The target is a bacterial type II toxin-antitoxin system HicB family antitoxin, possibly a single domain of it.

Target sequence: MKVTSYFEGTYPNITRWLTHGWIEIGEDEYSESFIRALDEGGMVWEGESSYKTIDQALQDLEAGLEAIIEDFGI

Starting nanobody (VHH), numbered sequentially rather than by an antibody scheme: EVQLVESGGGLVQPGGSLRLSCAASGVTSSFYTVGWFRQAPGKGREFVATHQVYGDSSRTNYADSVKGRFTISRDNAGNSVYLQMNSLRAEDTAVYYCLFRTWYRGSGGPVDYYWGQGTQVTVSS

A model of the two together, with the target as the first chain:
Amino acid sequence: MKVTSYFEGTYPNITRWLTHGWIEIGEDEYSESFIRALDEGGMVWEGESSYKTIDQALQDLEAGLEAIIEDFGI
Amino acid sequence: EVQLVESGGGLVQPGGSLRLSCAASGVTSSFYTVGWFRQAPGKGREFVATHQVYGDSSRTNYADSVKGRFTISRDNAGNSVYLQMNSLRAEDTAVYYCLFRTWYRGSGGPVDYYWGQGTQVTVSS
Repeated sequence: MKVTSYFEGTYPNITRWLTHGWIEIGEDEYSESFIRALDEGGMVWEGESSYKTIDQALQDLEAGLEAIIEDFGI
Repeated sequence: EVQLVESGGGLVQPGGSLRLSCAASGVTSSFYTVGWFRQAPGKGREFVATHQVYGDSSRTNYADSVKGRFTISRDNAGNSVYLQMNSLRAEDTAVYYCLFRTWYRGSGGPVDYYWGQGTQVTVSS
């Protein structure tokens, strides 16, 4: 039996973005952001330098991807 | 508004070299990507090389198929980006497009995407 994962239900924009590009979480050599969205053309969105929890970081990314997914036609 | 003008395409023999140029105007962001994508007949547009600018820092990325043969560079005095293409092969034949793209820091919103009109590169004996 297959069920929709909790992640897909909580983070539908992130789930959709991952069919097109990827995300990075953690330290980066070039950016001070903790969480980022990228595709082959590079950075598309970046968040804050730190968050209290990983869920807060994912929530910020989820919100940030809303308009980007529409613009990209994903 | 950003405007992009490509030049430098042409016909070249396998093993030859070409240098593409992209003159960008209207760039006001300190956080952007410039670079090159290409499109062969009947195929989608594919990544070639990008230069991502983070204020005073930058990151360069290449597609695996061009690593060691192509070099992206930028003119510090102007808003021009270049693609030096060496050891050209038949599979490099494509229309090469210059890309300029910004990204958002914080709340999401549309990224600005600008493409040039393309310059044809043909590698044939």

All structures and binding effects described here are computational predictions, not measurements.

The first variant carries Y113F in CDR3 of the binder, where the tyrosine only grazes target F72. On this prediction, Y113F would make binding essentially no different, and the starting design remains the parent. The phenylalanine packs against F72, while binder V111 loses contact with target V44. The hydroxyl appears dispensable, and the gain in packing may be offset by the loss nearby.

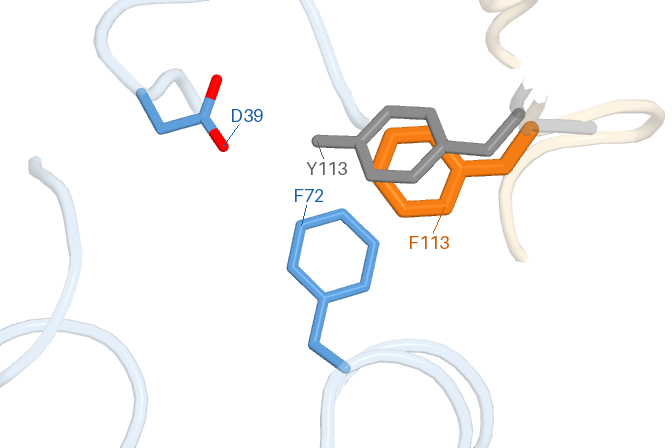
Y113F beside target D39 and F72, with the old side chain in gray, the new one in orange and target residues in blue. Dashes in these pictures mark polar contacts in a single prediction; the description keeps to bonds found in a majority of the models.

Y113R replaces the same tyrosine at the edge of target F72 with a cation. Introduced into this binder, Y113R is a predicted improvement for binding, and this variant becomes the parent. The arginine packs against F72. Because phenylalanine does so without benefit, the likely advantage is positive charge, which suits both an aromatic ring and an acidic neighborhood that includes target D71.

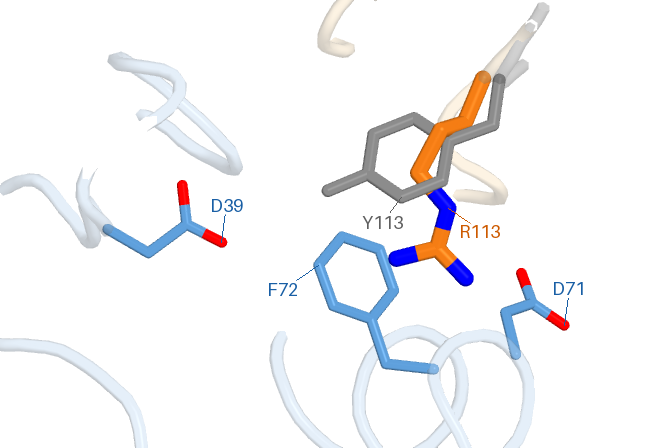
Y113R with target D39, D71 and F72.

Y54R/P110F alters a CDR2 tyrosine lying against target Y30 and M43, and a CDR3 proline in light contact with target D71. The takeaway for this pair is that predicted binding deteriorates. R54 keeps contact with Y30, hydrogen-bonds to target S31 and forms a salt bridge with target E46, but leaves M43. F110 merely brushes target I68. The new polar contacts may not repay the loss of the tyrosine ring or of the proline's rigidity, and the two effects cannot be separated.

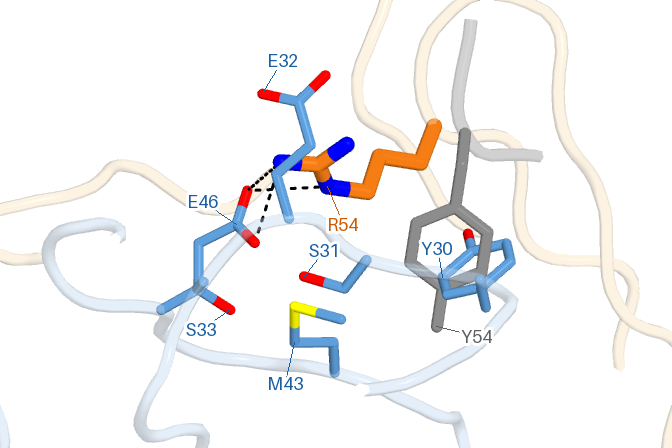
Y54R with target Y30, S31, E32, S33, M43 and E46.

In T50S/G106D, the CDR2 threonine being replaced rests on target G41, and the CDR3 glycine hydrogen-bonds through its backbone to target W45 and E46. Set against the parent, this variant underperforms in computed binding. S50 bonds to the backbone of target E40, while D106 loses the glycine's hydrogen bonds and sits near target E48. Charge repulsion and disrupted backbone pairing are plausible causes, although T50S may contribute.

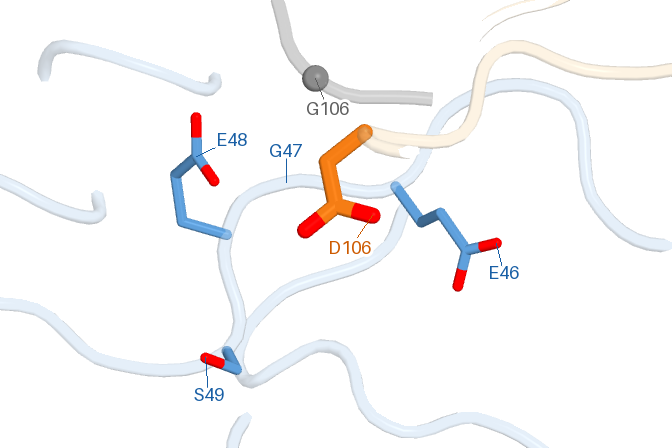
G106D with target E46, G47, E48 and S49.

Y54I exchanges the binder ring that contacts target Y30 and M43 for a branched aliphatic side chain. By this prediction, the mutation would weaken binding, and the parent is kept. The variant cannot be placed reliably on the target, so its contacts offer no explanation. Hydrophobicity alone seems insufficient at this position.

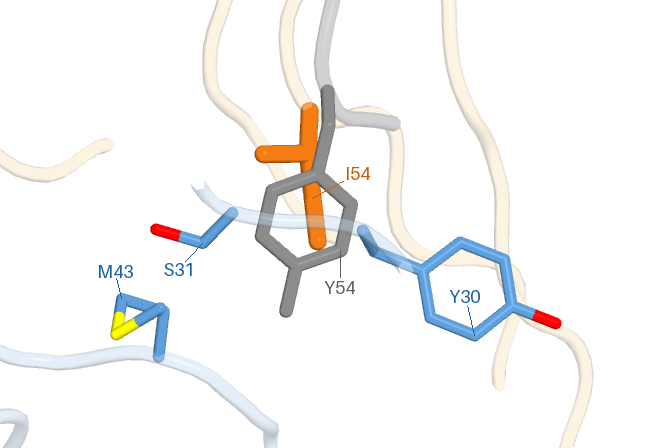
Y54I superimposed on the parent's pose, with target Y30, S31 and M43.

V111K changes a CDR3 valine nestled against I68 and F72 on a target helix. In this binder, it is a predicted setback for binding. The lysine lies against target D71 instead, without forming a salt bridge. A compact nonpolar side chain probably suits this hydrophobic patch better than a long charged one, even with an acidic residue next door.

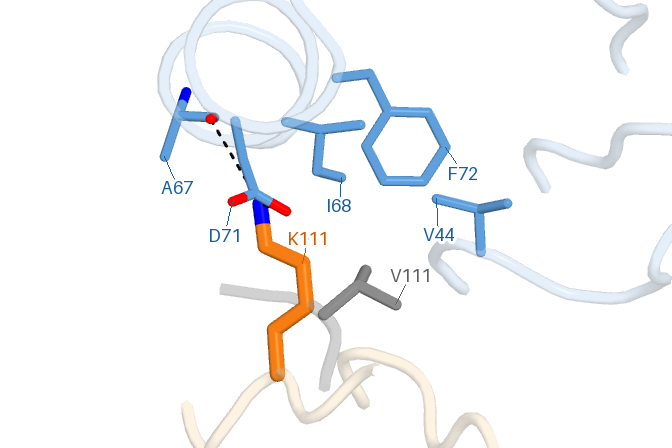
V111K with target V44, A67, I68, D71 and F72.

R105W/S107N changes two CDR3 residues, an arginine lying along target E46 and a serine just reaching target W45. Here, modelled binding deteriorates. W105 still contacts E46, N107 finds no stable partner, and binder Y104 gains contact with target I68. Tryptophan cannot supply the charge pairing with E46 seen in the starting design, which may matter, but neither mutation is tested alone.

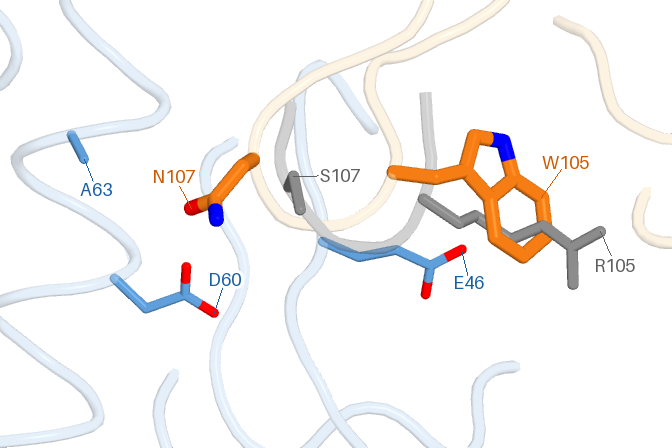
R105W/S107N with target E46, D60 and A63.

S58D/R101F replaces a CDR2 serine that skims target Y30 and a CDR3 arginine that engages a target loop, forming a salt bridge with D39 and hydrogen bonds to the backbone of G41 and G42. The variant falls short of the parent in predicted binding. F101 rests on target V44, D58 has no lasting contact, and the binder moves. Its T50 and N61 now bond to G41, but T33 no longer does, and binder W103 loses its bond to target E46. Removal of the arginine's polar network is a likely cause, though S58D is not excluded.

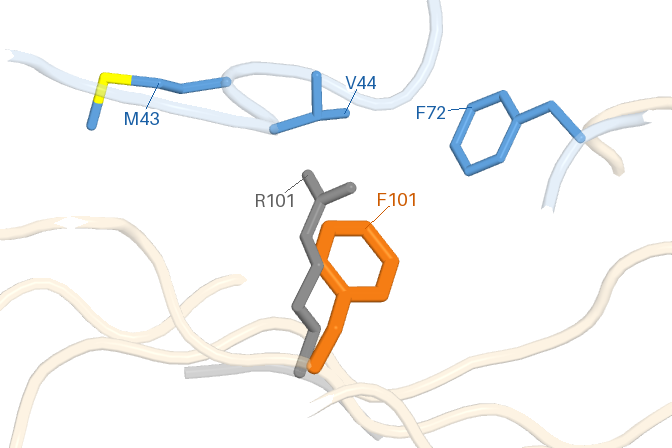
R101F with target M43, V44 and F72, the parent binder superimposed on the new pose.

R101I changes only the binder arginine that holds target D39, G41 and G42. On this prediction, binding would be weaker. No dependable binding pose emerges. Isoleucine offers neither charge nor side-chain hydrogen bonds, so the result supports the inference that this acidic loop needs a polar, positive partner.

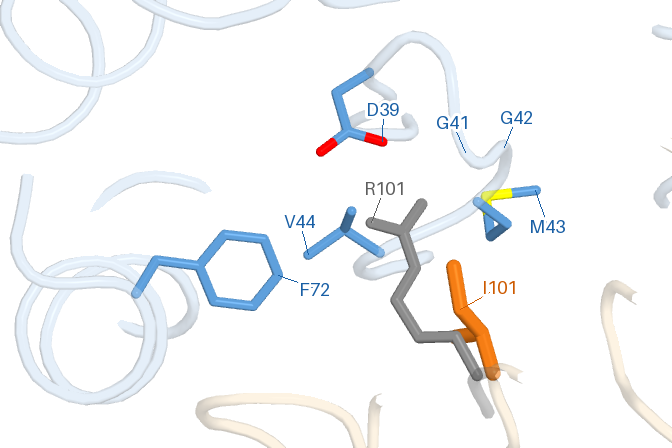
R101I superimposed on the parent's pose, with target D39, G41, G42, M43, V44 and F72.

Y54N puts a small amide in place of the binder tyrosine lying against target Y30 and M43. Introduced into the parent, it is expected to be a setback for binding. N54 hydrogen-bonds to the Y30 backbone but gives up the ring's packing. Elsewhere in the binder, W103 gains contact with target W45 and Q52 leaves target G42. The hydrogen bond apparently does not replace a broad aromatic surface.

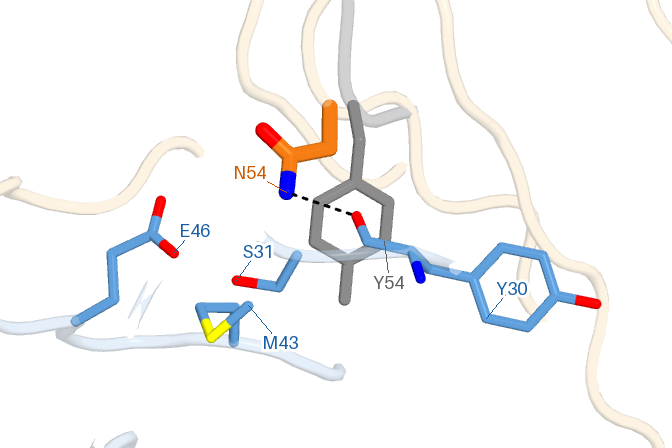
Y54N with target Y30, S31, M43 and E46.

Y54M substitutes a flexible, nonpolar side chain for the same tyrosine, the partner of target Y30 and M43. The takeaway is that computed binding declines. Methionine packs against Y30 but not M43. Taken with the arginine, isoleucine and asparagine variants, this suggests that the flat ring is valuable because it spans both target residues.

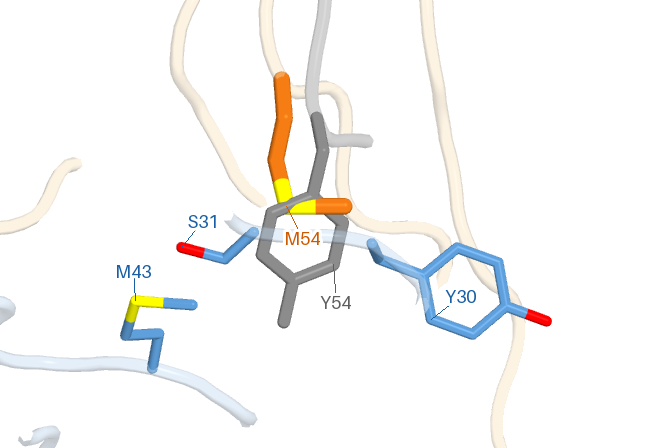
Y54M with target Y30, S31 and M43.

T33F/L99F alters a CDR1 threonine that hydrogen-bonds to the backbone of target G41 and a CDR3 leucine at the fringe of the same glycine. This variant underperforms the parent by a wide margin in predicted binding. Its position on the target is uncertain. Two added rings may crowd the closely held loop, and F33 cannot make the threonine's hydrogen bond, but the individual contributions are unknown.

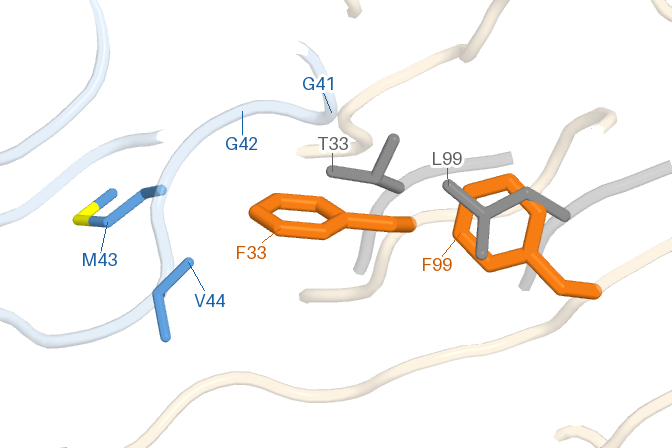
T33F/L99F with target G41, G42, M43 and V44.

R113K swaps the binder arginine resting on target F72 for another cation. According to the prediction, binding would be about the same, and the parent retains arginine. Lysine makes only marginal contact with F72. Since both cations perform similarly, whereas phenylalanine only matches the original tyrosine, charge probably matters more here than close packing.

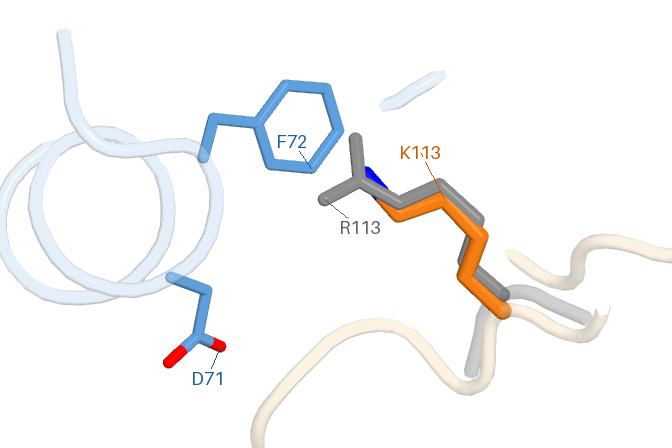
R113K with target D71 and F72.

T33V/R101Q changes the binder threonine bonded to target G41 together with the arginine that engages target D39, G41 and G42. In this binder, the pair is a predicted setback. V33 only grazes G41 and M43, and Q101 bonds to the M43 backbone instead of the arginine's partners. The binder repositions, losing the contacts of its Y54 with M43, W103's bond to E46, and V111's packing with F72. Losing the hydroxyl, the charge or both plausibly loosens its hold on the loop.

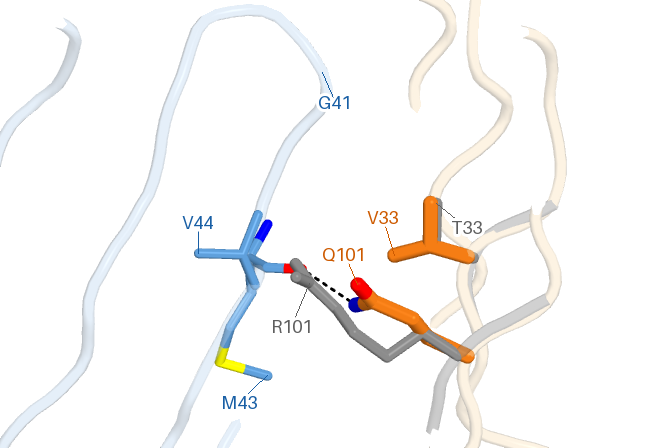
T33V/R101Q with target G41, M43 and V44, the parent binder superimposed on the new pose.

G109R adds a long cationic side chain to a CDR3 glycine that lies just within reach of target I68. For this mutation, predicted binding holds steady, and the parent is unchanged. The arginine likewise only brushes I68 and forms no salt bridge. The position seems to have room to spare, and extra positive charge is evidently not helpful everywhere.

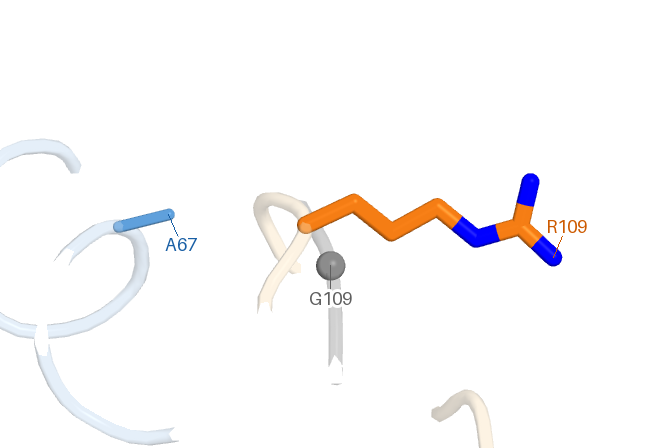
G109R with target A67.

Q52I/S58T changes two CDR2 residues, a glutamine packed against target G42 and a serine in slight contact with target Y30. The variant outperforms the parent in computed binding and replaces it, so both mutations are carried forward. I52 and T58 keep much the same contacts as their predecessors. Neighboring binder R59 gains a salt bridge with target E24, though it also approaches the like-charged target R36. The branched side chains may settle CDR2 into a more favorable arrangement, but neither mutation can be credited alone.

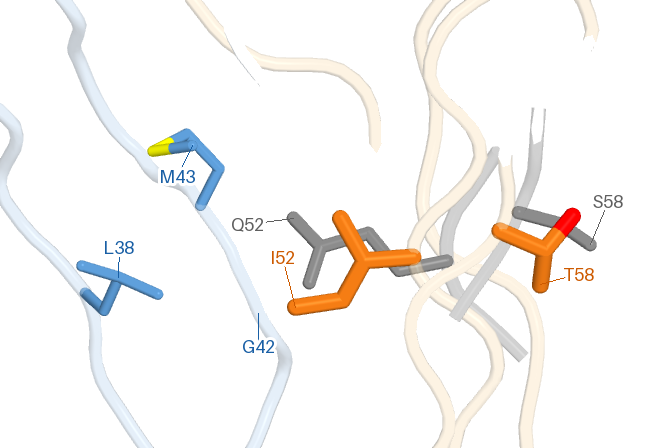
Q52I/S58T with target L38, G42 and M43.

G108S gives a small polar side chain to a CDR3 glycine that lightly contacts target W45 and G64. On this prediction, G108S would make binding stronger, and the variant becomes the parent. The serine sits against G64 and hydrogen-bonds to its backbone. Binder S107, P110 and V111 gain contacts with target W45, D71 and I68, respectively, while binder R113 loses a bond to the D71 backbone. A helix glycine leaves room for close approach, and the serine probably uses it to steady CDR3.

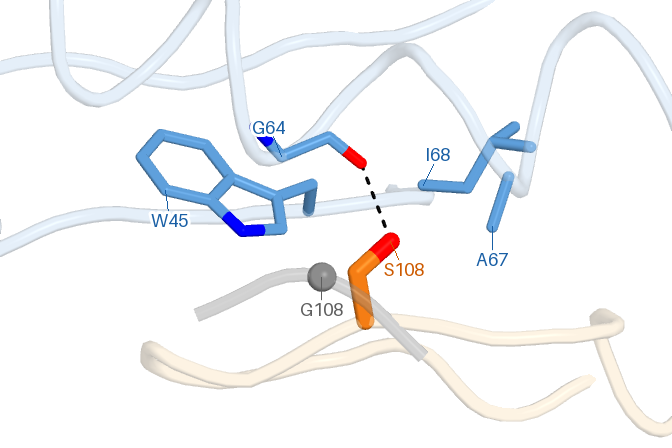
G108S with target W45, G64, A67 and I68.

T33S/I52E alters the binder threonine that both bonds to and packs against target G41, and the isoleucine lying on target G42. Introduced together, these mutations are a large predicted setback for binding. S33 keeps the hydrogen bond but not the packing, and E52 only skims target E40, G41 and G42. The binder shifts and forms new contacts through CDR3 residues 108 to 110, but its R59 loses target E24, and its W103 loses V44 and the bond to E46. The missing methyl group, the added charge near an acidic loop, or both could be responsible.

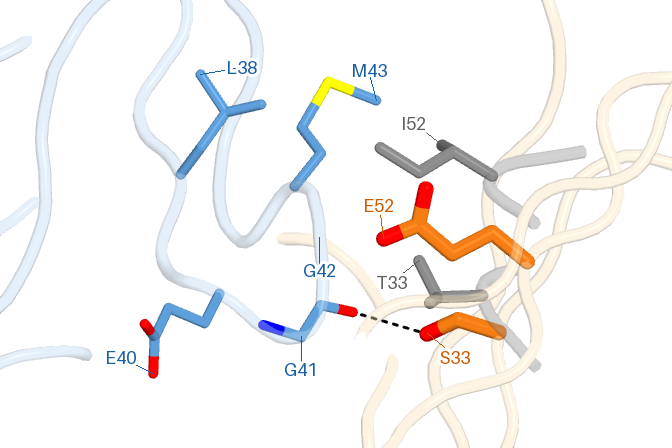
T33S/I52E with target L38, E40, G41, G42 and M43.

I52E alone replaces the binder isoleucine on target G42 while leaving T33 in place. The takeaway is that modelled binding holds roughly steady, and the parent keeps isoleucine. E52 hydrogen-bonds to target Y30 and the M43 backbone, and binder Y54 gains bonds to target E32 and E46. These gains may balance the loss of the R59 salt bridge and of T33's packing on G41. Since glutamate is tolerated by itself, the preceding large decline probably stems from T33S or from the combination.

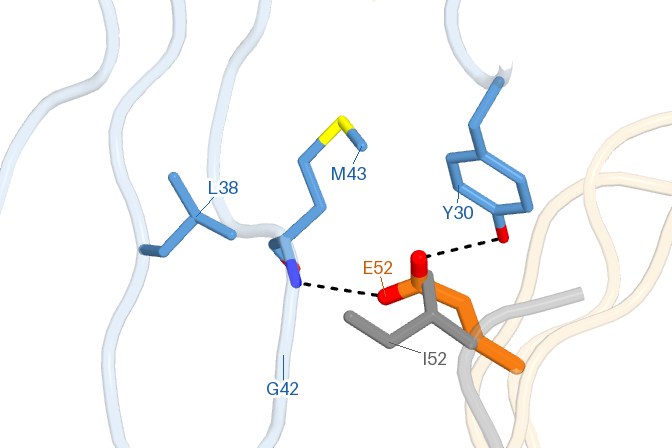
I52E with target Y30, L38, G42 and M43.

The best design overall carries Q52I/S58T/G108S/Y113R. Its predicted binding is far better than that of the starting design, and its interface is modelled with confidence.

Final sequence: EVQLVESGGGLVQPGGSLRLSCAASGVTSSFYTVGWFRQAPGKGREFVATHIVYGDSTRTNYADSVKGRFTISRDNAGNSVYLQMNSLRAEDTAVYYCLFRTWYRGSSGPVDRYWGQGTQVTVSS

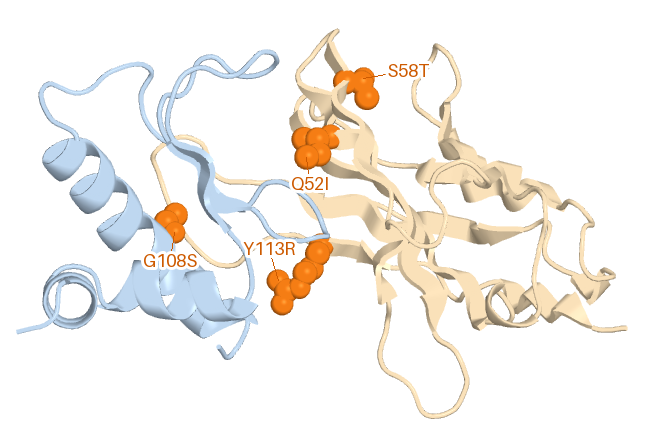
The final complex, with the target in pale blue, the binder in pale orange and side chains that differ from the start as orange spheres.

The predictions favor a binder that closely grips the target's acidic D39 to M43 loop. Arginine at binder position 101 supplies the charge and backbone hydrogen bonds, threonine at 33 offers both a hydroxyl and packing for G41, and framework F37 and F47 flank E40. Tyrosine is preferred at 54, where it spans target Y30 and M43. Position 52 is more permissive, with isoleucine, retained alongside T58, roughly matched by glutamate, and binder R59 pairs with target E24.

Along the target's V44 to E46 strand, the favored design uses W103 for packing, Y104 and G106 for backbone pairing, and R105 for a salt bridge. Against the target helix, the models favor serine at 108 for G64, a compact hydrophobic residue at 111 for I68 and F72, and a cation at 113, where arginine ultimately pairs with D71. They argue against removing R101 or the ring at 54, and against lysine at 111. With less certainty, because the evidence comes from paired mutations, they also disfavor changing T33, adding bulk around target G41, and placing an acidic residue near target E48.